The nanobody covers a largely helical surface of a Lachnospiraceae protein, the peptide maturation system acyl carrier-related protein. Exposed hydrophobic side chains lie among charged ones on this face, which continues into an acidic loop. All structures and binding effects described here are computed, and none has been measured.

Target sequence: MEDNRTSIKKRLDDIFIEKMGYLVNRLTNDQRSKSLLSDSAGMQARDLLKLYMELENEFHIDFNPLVLDGNFDKYDCLLGYIVRKTGEKNVN

Starting nanobody: DVQLQASGGGSVQAGGSLRLSCVASQNVSSFAELGWYRQVPGSQRERVALIYKGEAVAAGSVEGRFTISRDNAKNSIYLQMNNLKPEDSAVYYCRASSSDSYWGQGTQVTVSS

This is the structural model for those sequences.
């Protein structure tokens, strides 16, 4: 059975690939826990900002960079944040 | 306490242009993020453009048509909207944020076909 996290992960990955042209499916587990802006992951700051707007509009949640500061540039943290915030909206 | 005053909305024919302005009560350079959002009644707010650390980007739905900018000397944030479409009709809100977020009161944009 597909769960909410699995559905969100697919939508997140689709945005990375289709909207940003970033092959997120090729990230290792280690890279998903580290900064997307690192040389190994190679995402540019401008692209990360575009990603935030695409994600905000897709999931209808607020991605205020200051709220996410410290971990907002990590794939695992983005996924976890989206799962949490969409769950909060549905409860209310 | 920070106040944002939005203006520049109005009615325009499709294909037209508008420039929205947002004047802040303190230096816009003191904020980490500046942005513009829009909202149609009954829908959630949608971000259409932002500035963060000198990078200005627009959402895909308005890319190439909307441009966010700022003028630090005038403590102002702008949204230049070109080639307007009826689906751009909404109340537009400016936002400035750091540890806290501040919102303008909104300005109505109505695009008729």
């Amino acid at each position: 059975m597909e769960d909410n996290r699995t559905s969100i992960k697919k939508r997140l990955d689709d945005i990375f690939i289709e909207k940003m042209g970033y092959l997120v499916n090729r990230l290792t587990n280690d890279q998903r826990s580290k900064s997307l802006l690192s040389d190994s992951a190679g995402m540019q700051a401008r692209d990360l900002l575009k990603l935030y707007m695409e994600l905000e509009n897709e999931f209808h949640i607020d991605f205020n960079p200051l709220v996410l500061d410290g971990n907002f540039d990590k794939y695992d943290c983005l996924l976890g944040y989206i799962v949490r915030k969409t769950g909060e909206k549905n409860v209310n | 306490d920070v106040q944002l005053q939005a203006s520049g909305g109005g009615s325009v024919q499709a294909g037209g242009s508008l420039r929205l302005s947002c004047v802040a009560s303190q230096n816009v350079s003191s904020f980490a993020e500046l942005g513009w959002y829009r909202q149609v009644p009954g829908s959630q707010r949608e971000r259409v453009a932002l500035i963060y650390k000198g990078e200005a980007v627009a959402a895909g739905s308005v890319e190439g048509r909307f441009t966010i900018s700022r003028d630090n000397a005038k403590n102002s944030i702008y949204l230049q909207m070109n080639n307007l479409k009826p689906e751009d009709s909404a109340v537009y809100y400016c936002r400035a944020s750091s540890s806290d977020s501040y919102w303008g009161q909104g300005t109505q944009v109505t695009v008729s076909s």

Residues are numbered sequentially along each chain, with no antibody scheme, and every swap is in the binder. At the start, the binder's CDR2 residues L50, Y52 and V57 gather around target L49 and M53. Salt bridges join binder R47 to target E56, binder E55 to target R46, binder E63 to target K50, and binder R95 to target D62. Each variant is made from the best design so far and compared with it.

R95V, in CDR3, is expected to reduce affinity. The arginine pairs with target D62, and with valine in its place the complex cannot be modelled reliably. A short, uncharged side chain probably leaves that acidic partner unserved, and the starting design stays.

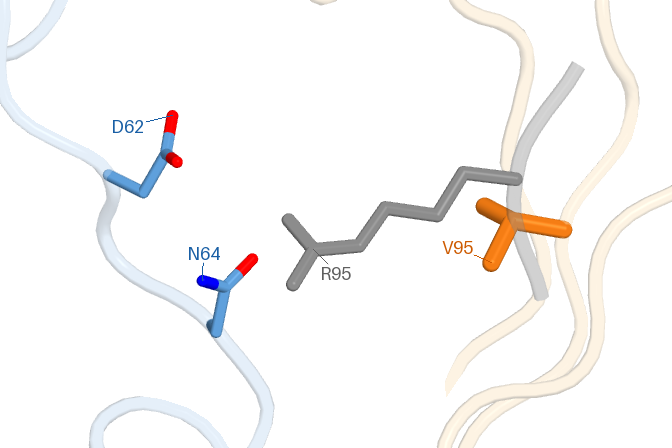
R95V beside target D62 and N64, with the old side chain in gray, the new one in orange and target residues in blue. Here and below, any dashes link polar atoms that lie close in one sampled model; a bond that most other predictions lack is treated as absent in the text.

E33I, in CDR1, outperforms the starting design in silico. The glutamate only grazes target N64 and P65, whereas isoleucine settles against target N64, V67 and L68. Binder R47 and S97 also gain hydrogen bonds to target N64, and binder R95 now rests against it. A branched hydrocarbon seems to suit this partly greasy patch better than a carboxylate does. E33I is carried forward.

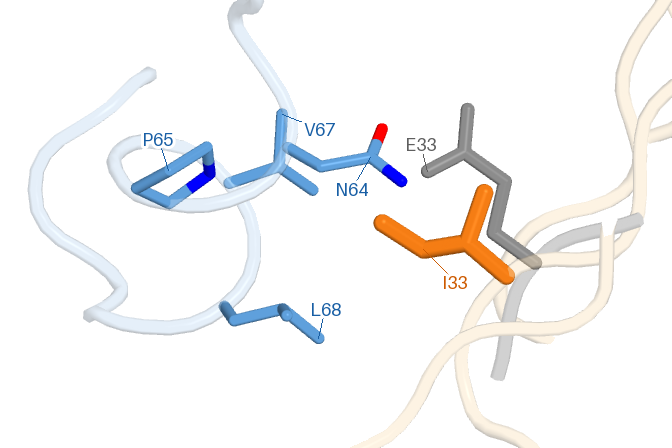
E33I with target N64, P65, V67 and L68.

A59P, in CDR2, leaves predicted affinity about the same. Proline lies against target M53 as alanine does, while binder V57 slips away from target K50. The ring appears to be tolerated without adding anything, so alanine stays.

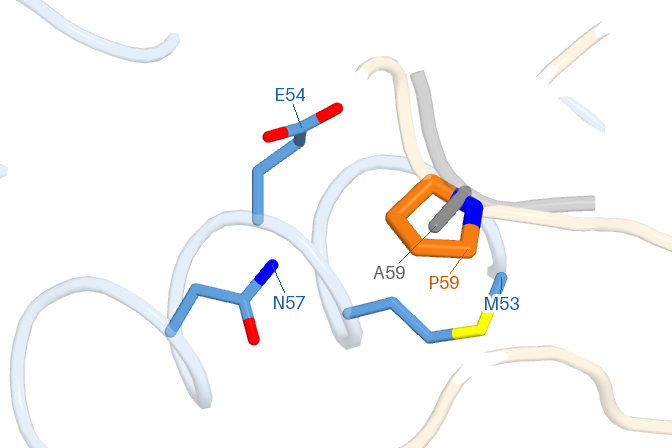
A59P with target M53, E54 and N57.

A58L/S98P underperforms by a wide margin in silico. Both positions are peripheral before and after: binder 58 in CDR2 skims target M53, and binder 98 in CDR3 skims target L68. The losses lie elsewhere, in the contact of binder E46 with target N57, a salt bridge from binder R47 to target D62, and the backbone hydrogen bond from binder G60 to target E54. Extra bulk or a stiffer loop may shift the binder, but this variant cannot separate the two.

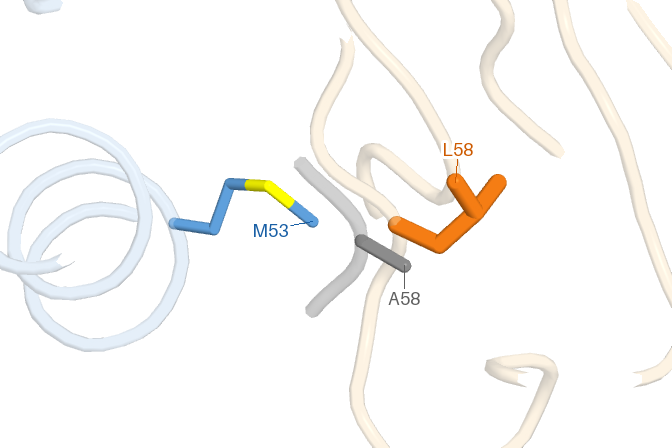
A58L next to target M53.

With E55R, in CDR2, no appreciable change in affinity is predicted. At this stage the glutamate leans on target L49. Arginine keeps that contact and reaches target A45, while binder R47 loses its bridge to target D62. Since reversing the charge matters so little, the position may be serving mainly as a packing surface. The swap is not kept.

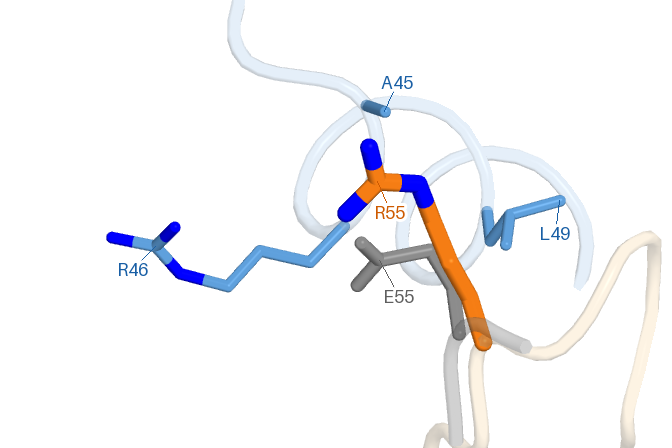
E55R with target A45, R46 and L49.

S97L, in CDR3, is expected to reduce affinity sharply. Serine hydrogen-bonds to target N64, which leucine's side chain cannot do, and the variant has no dependable binding geometry. Losing a small polar partner for that amide is a plausible cause.

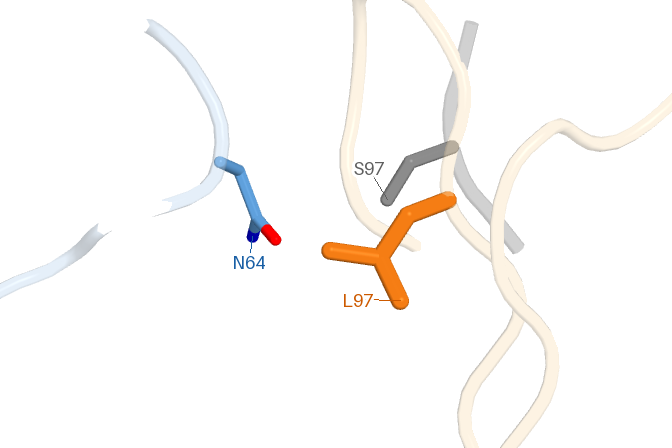
S97L beside target N64.

I33W/R95N also falls far short of the best design so far in silico. It replaces both the isoleucine lying on target N64, V67 and L68 and the arginine paired with target D62. The model cannot place this binder with any certainty. Tryptophan may be too large and asparagine lacks the charge, but their separate costs are unknown.

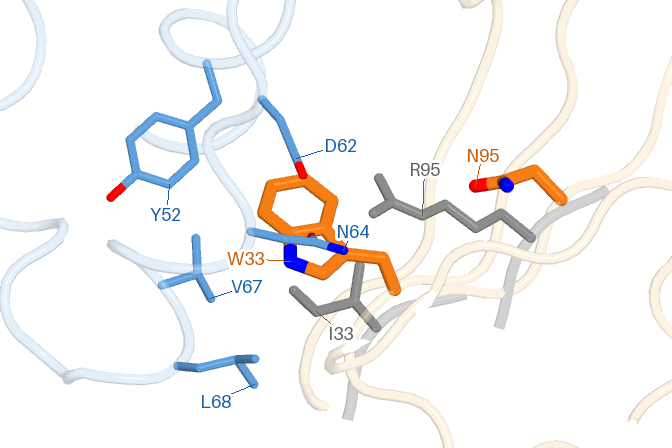
I33W/R95N with target Y52, D62, N64, V67 and L68.

For A58I on its own, a large loss of affinity is predicted. The alanine only brushes target K50 and M53, yet isoleucine leaves the complex without a trustworthy arrangement. Such slight contacts do not explain the result. As with the earlier leucine variant, a larger side chain may disturb how CDR2 sits.

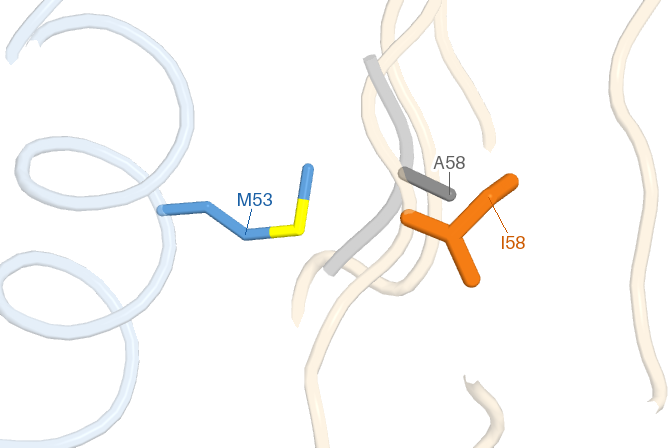
A58I next to target M53.

R95H underperforms in silico. Arginine bridges to target D62 and lies along target N64, while histidine makes only a glancing contact with the latter. The links from binder R47 to target D62 and from binder S97 to target N64 go as well. Shorter and mostly neutral, histidine seems unable to hold this polar network together.

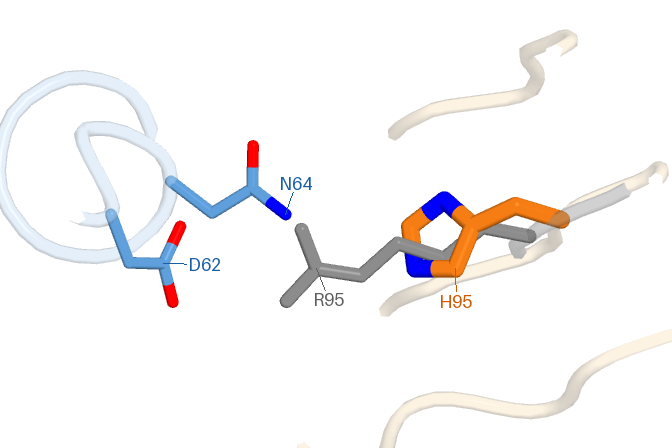
R95H with target D62 and N64.

R95Y is expected to reduce affinity greatly. The arginine's contacts with target D62 and N64 give way to a complex that cannot be reliably positioned. Tyrosine offers length and a hydroxyl, so its poor showing suggests that positive charge on a flexible chain is what counts here.

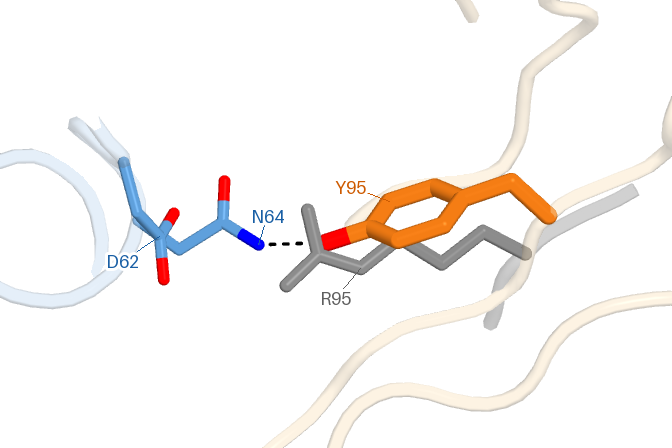
R95Y with target D62 and N64.

I33Y/Y52A underperforms the best design so far in silico. Tyrosine at binder 33 keeps target N64 but gives up V67 and L68, and alanine at binder 52 in CDR2 keeps target L49 but gives up V67 and F72. New contacts form, including hydrogen bonds from binder Y37 to target E56 and from the backbone at binder R47 to target N57. They apparently do not make up for the hydrophobic coverage lost at both positions.

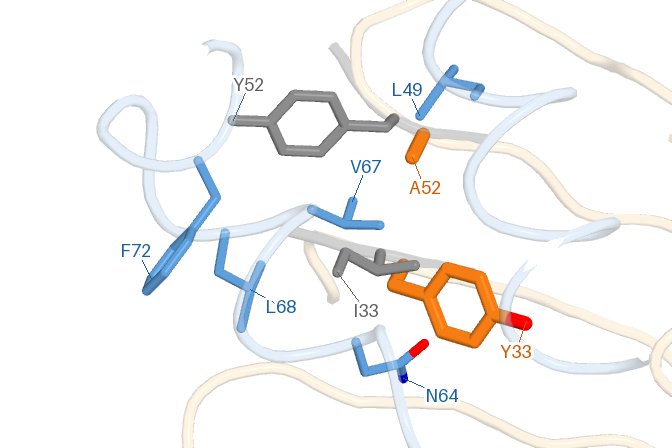
I33Y/Y52A with target L49, N64, V67, L68 and F72.

A steep drop in affinity is predicted for L50Y/A58D. The leucine normally rests on target L49 and M53, with the alanine at the margin, and after the swaps no credible docking emerges. Position 58 has already proved sensitive to a larger residue, so this result says little about an aromatic ring at binder 50.

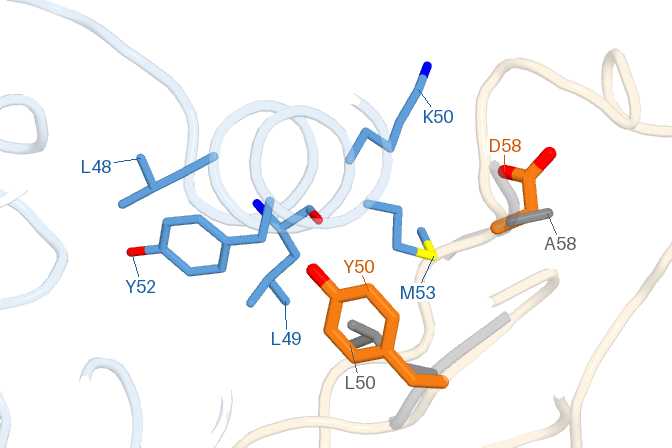
L50Y/A58D laid onto the earlier design's pose, with target L48, L49, K50, Y52 and M53.

L50W/E55L is expected to enhance affinity. Tryptophan retains the leucine's contacts with target L49 and M53, extends to target Y52 and V67, and hydrogen-bonds to the backbone of target L49. Leucine at binder 55 touches target A45 as well as L49. The contacts of binder E46 with target N57 and binder G60 with target E54 are lost. Broader nonpolar burial, with the indole NH satisfied, probably outweighs them, although neither swap is tested alone. Both join E33I in the best design so far.

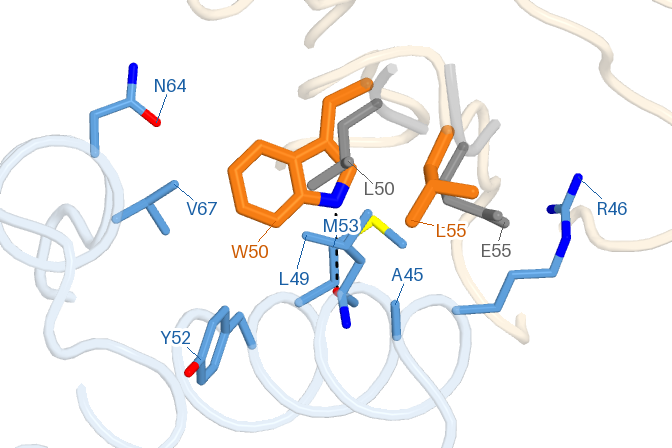
L50W/E55L with target A45, R46, L49, Y52, M53, N64 and V67.

S98N performs on a par with that design in silico. Asparagine, like serine, hardly reaches target L68. One small polar residue seems as good as the other at this edge, and serine is retained.

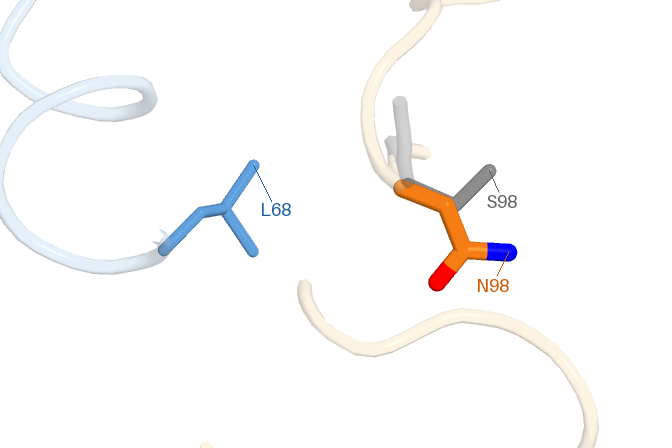
S98N next to target L68.

Y52D/S97Y is expected to reduce affinity. Aspartate at binder 52 still meets target L49 but no longer covers target V67 and F72. Tyrosine at binder 97 trades the hydrogen bond to target N64 for packing against target N64, P65 and L68. Binder I33 also lets go of target L68, and binder W50 loses its hydrogen bond. A large residue can evidently fit at 97, but the pair seems to give up more than it gains.

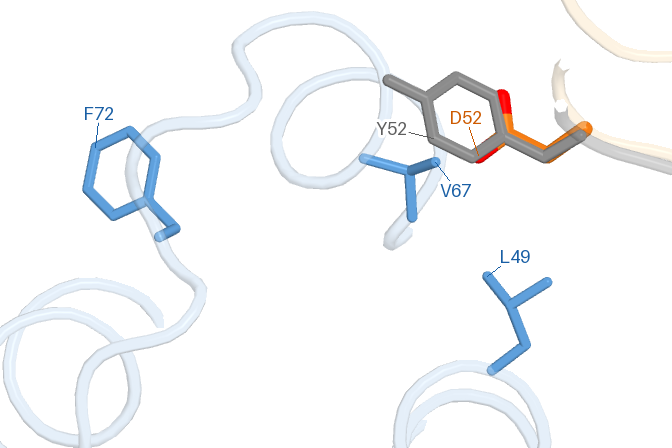
Y52D with target L49, V67 and F72.

A32K, in CDR1, outperforms the best design so far in silico. Alanine scarcely reaches target L68, while lysine lies against it. No salt bridge appears, so the gain may come from the lysine's hydrocarbon stem covering the leucine while its charged tip stays in water. A32K is carried forward.

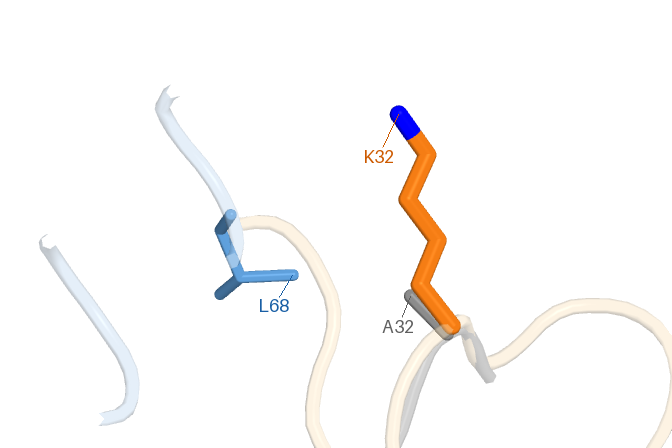
A32K beside target L68.

R95L is predicted to lower affinity. Leucine loses the bridge to target D62 and only grazes target N64. Binder Y37 picks up a hydrogen bond to target N64, but binder S97 loses its own, and binder Q44 parts from target H60. Once more, an uncharged replacement seems to unsettle the contacts around the acidic loop.

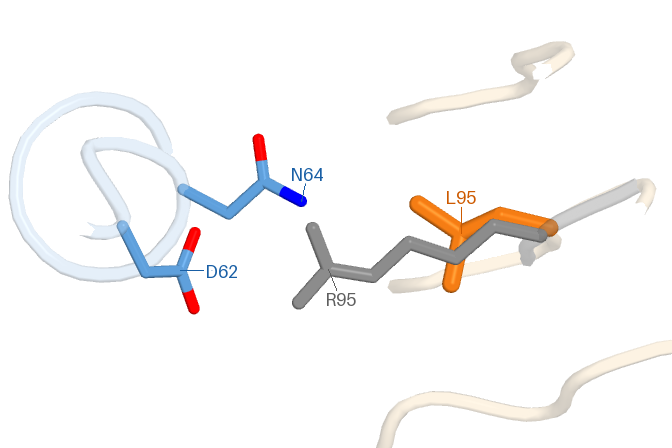
R95L with target D62 and N64.

V57F, in CDR2, underperforms heavily in silico. Valine sits against target R46, L49 and M53, and phenylalanine exchanges the R46 contact for one with target K50. Binder W50 loses its hydrogen bond to target L49, binder A56 its backbone hydrogen bond to target R46, and binder E63 its salt bridge to target K50. The ring probably wedges CDR2 out of its close fit against the helix.

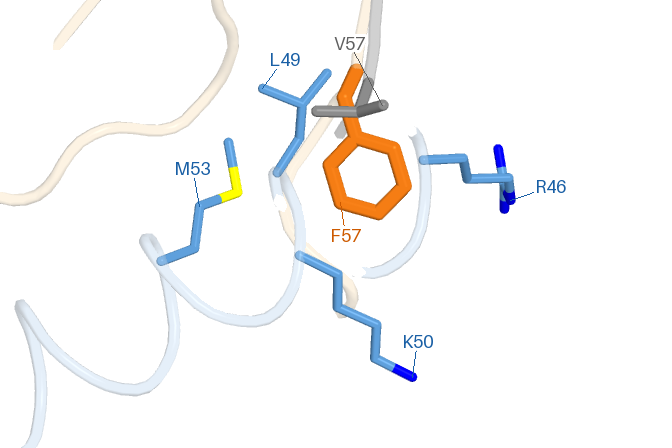
V57F with target R46, L49, K50 and M53.

I33L/R95P is expected to reduce affinity substantially. Leucine keeps target L68 but loses N64 and V67, and proline makes no lasting contact with the target. Binder S98 finds a hydrogen bond to target D62, but the hydrogen bonds of binder W50 and S97 disappear, as does the contact of binder Y52 with target F72. Removing the arginine is costly in every other variant that does so, which leaves the leucine's own effect uncertain.

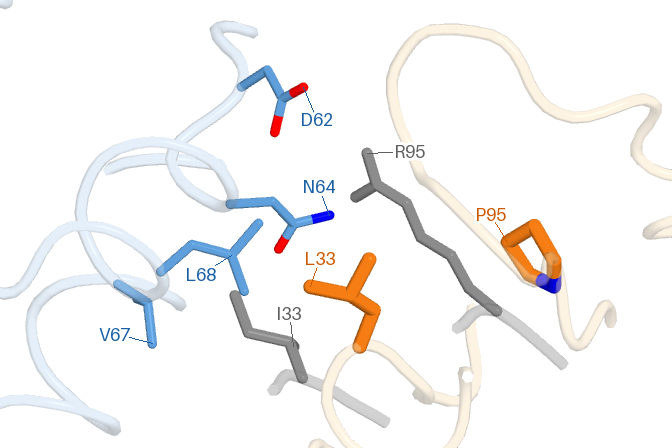
I33L/R95P with target D62, N64, V67 and L68.

The best design overall carries A32K/E33I/L50W/E55L. It far outperforms the starting nanobody in silico, and its interface is modelled with confidence.

Final nanobody: DVQLQASGGGSVQAGGSLRLSCVASQNVSSFKILGWYRQVPGSQRERVAWIYKGLAVAAGSVEGRFTISRDNAKNSIYLQMNNLKPEDSAVYYCRASSSDSYWGQGTQVTVSS

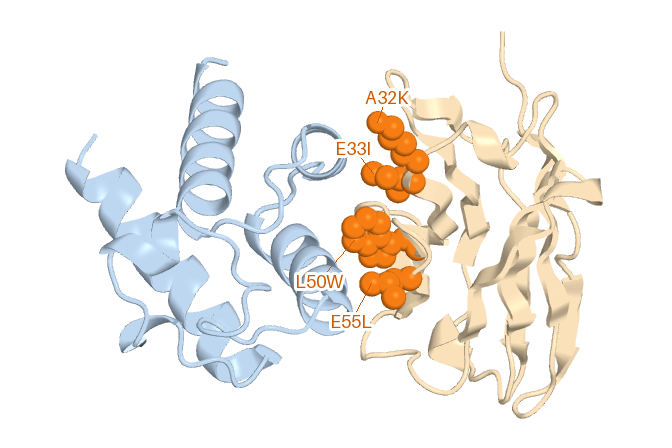
The whole final complex, with the target in pale blue, the binder in pale orange and the side chains that differ from the start as orange spheres.

For this target, the predictions favor continuous nonpolar cover from target A45, L49 and M53 across to V67, L68 and F72. In CDR2, that comes from tryptophan at binder 50, which also hydrogen-bonds to the helix backbone, leucine at 55, tyrosine at 52 and a compact valine at 57. The evidence for 50, 52 and 55 rests largely on paired swaps. In CDR1, isoleucine at 33 and the long stem of lysine at 32 each improve predicted binding as they cover target L68.

Around that patch, the predictions favor specific polar partners. Binder 95 needs arginine facing target D62, since none of the replacements tried matches it, and serine at 97 suits target N64. The framework contributes too, with binder R47 meeting target E56 and N64, binder E63 meeting target K50, and binder Q44 meeting target H60.

The changes predicted to be worth avoiding are an uncharged residue at binder 95, a bulky ring at 57, leucine at 97 and a larger residue than alanine at 58, even though that position hardly contacts the target. Variants that strip the ring from binder 52 also fare worse. Proline at 59, arginine in place of glutamate at 55 and asparagine at 98 are tolerated but bring no computed benefit.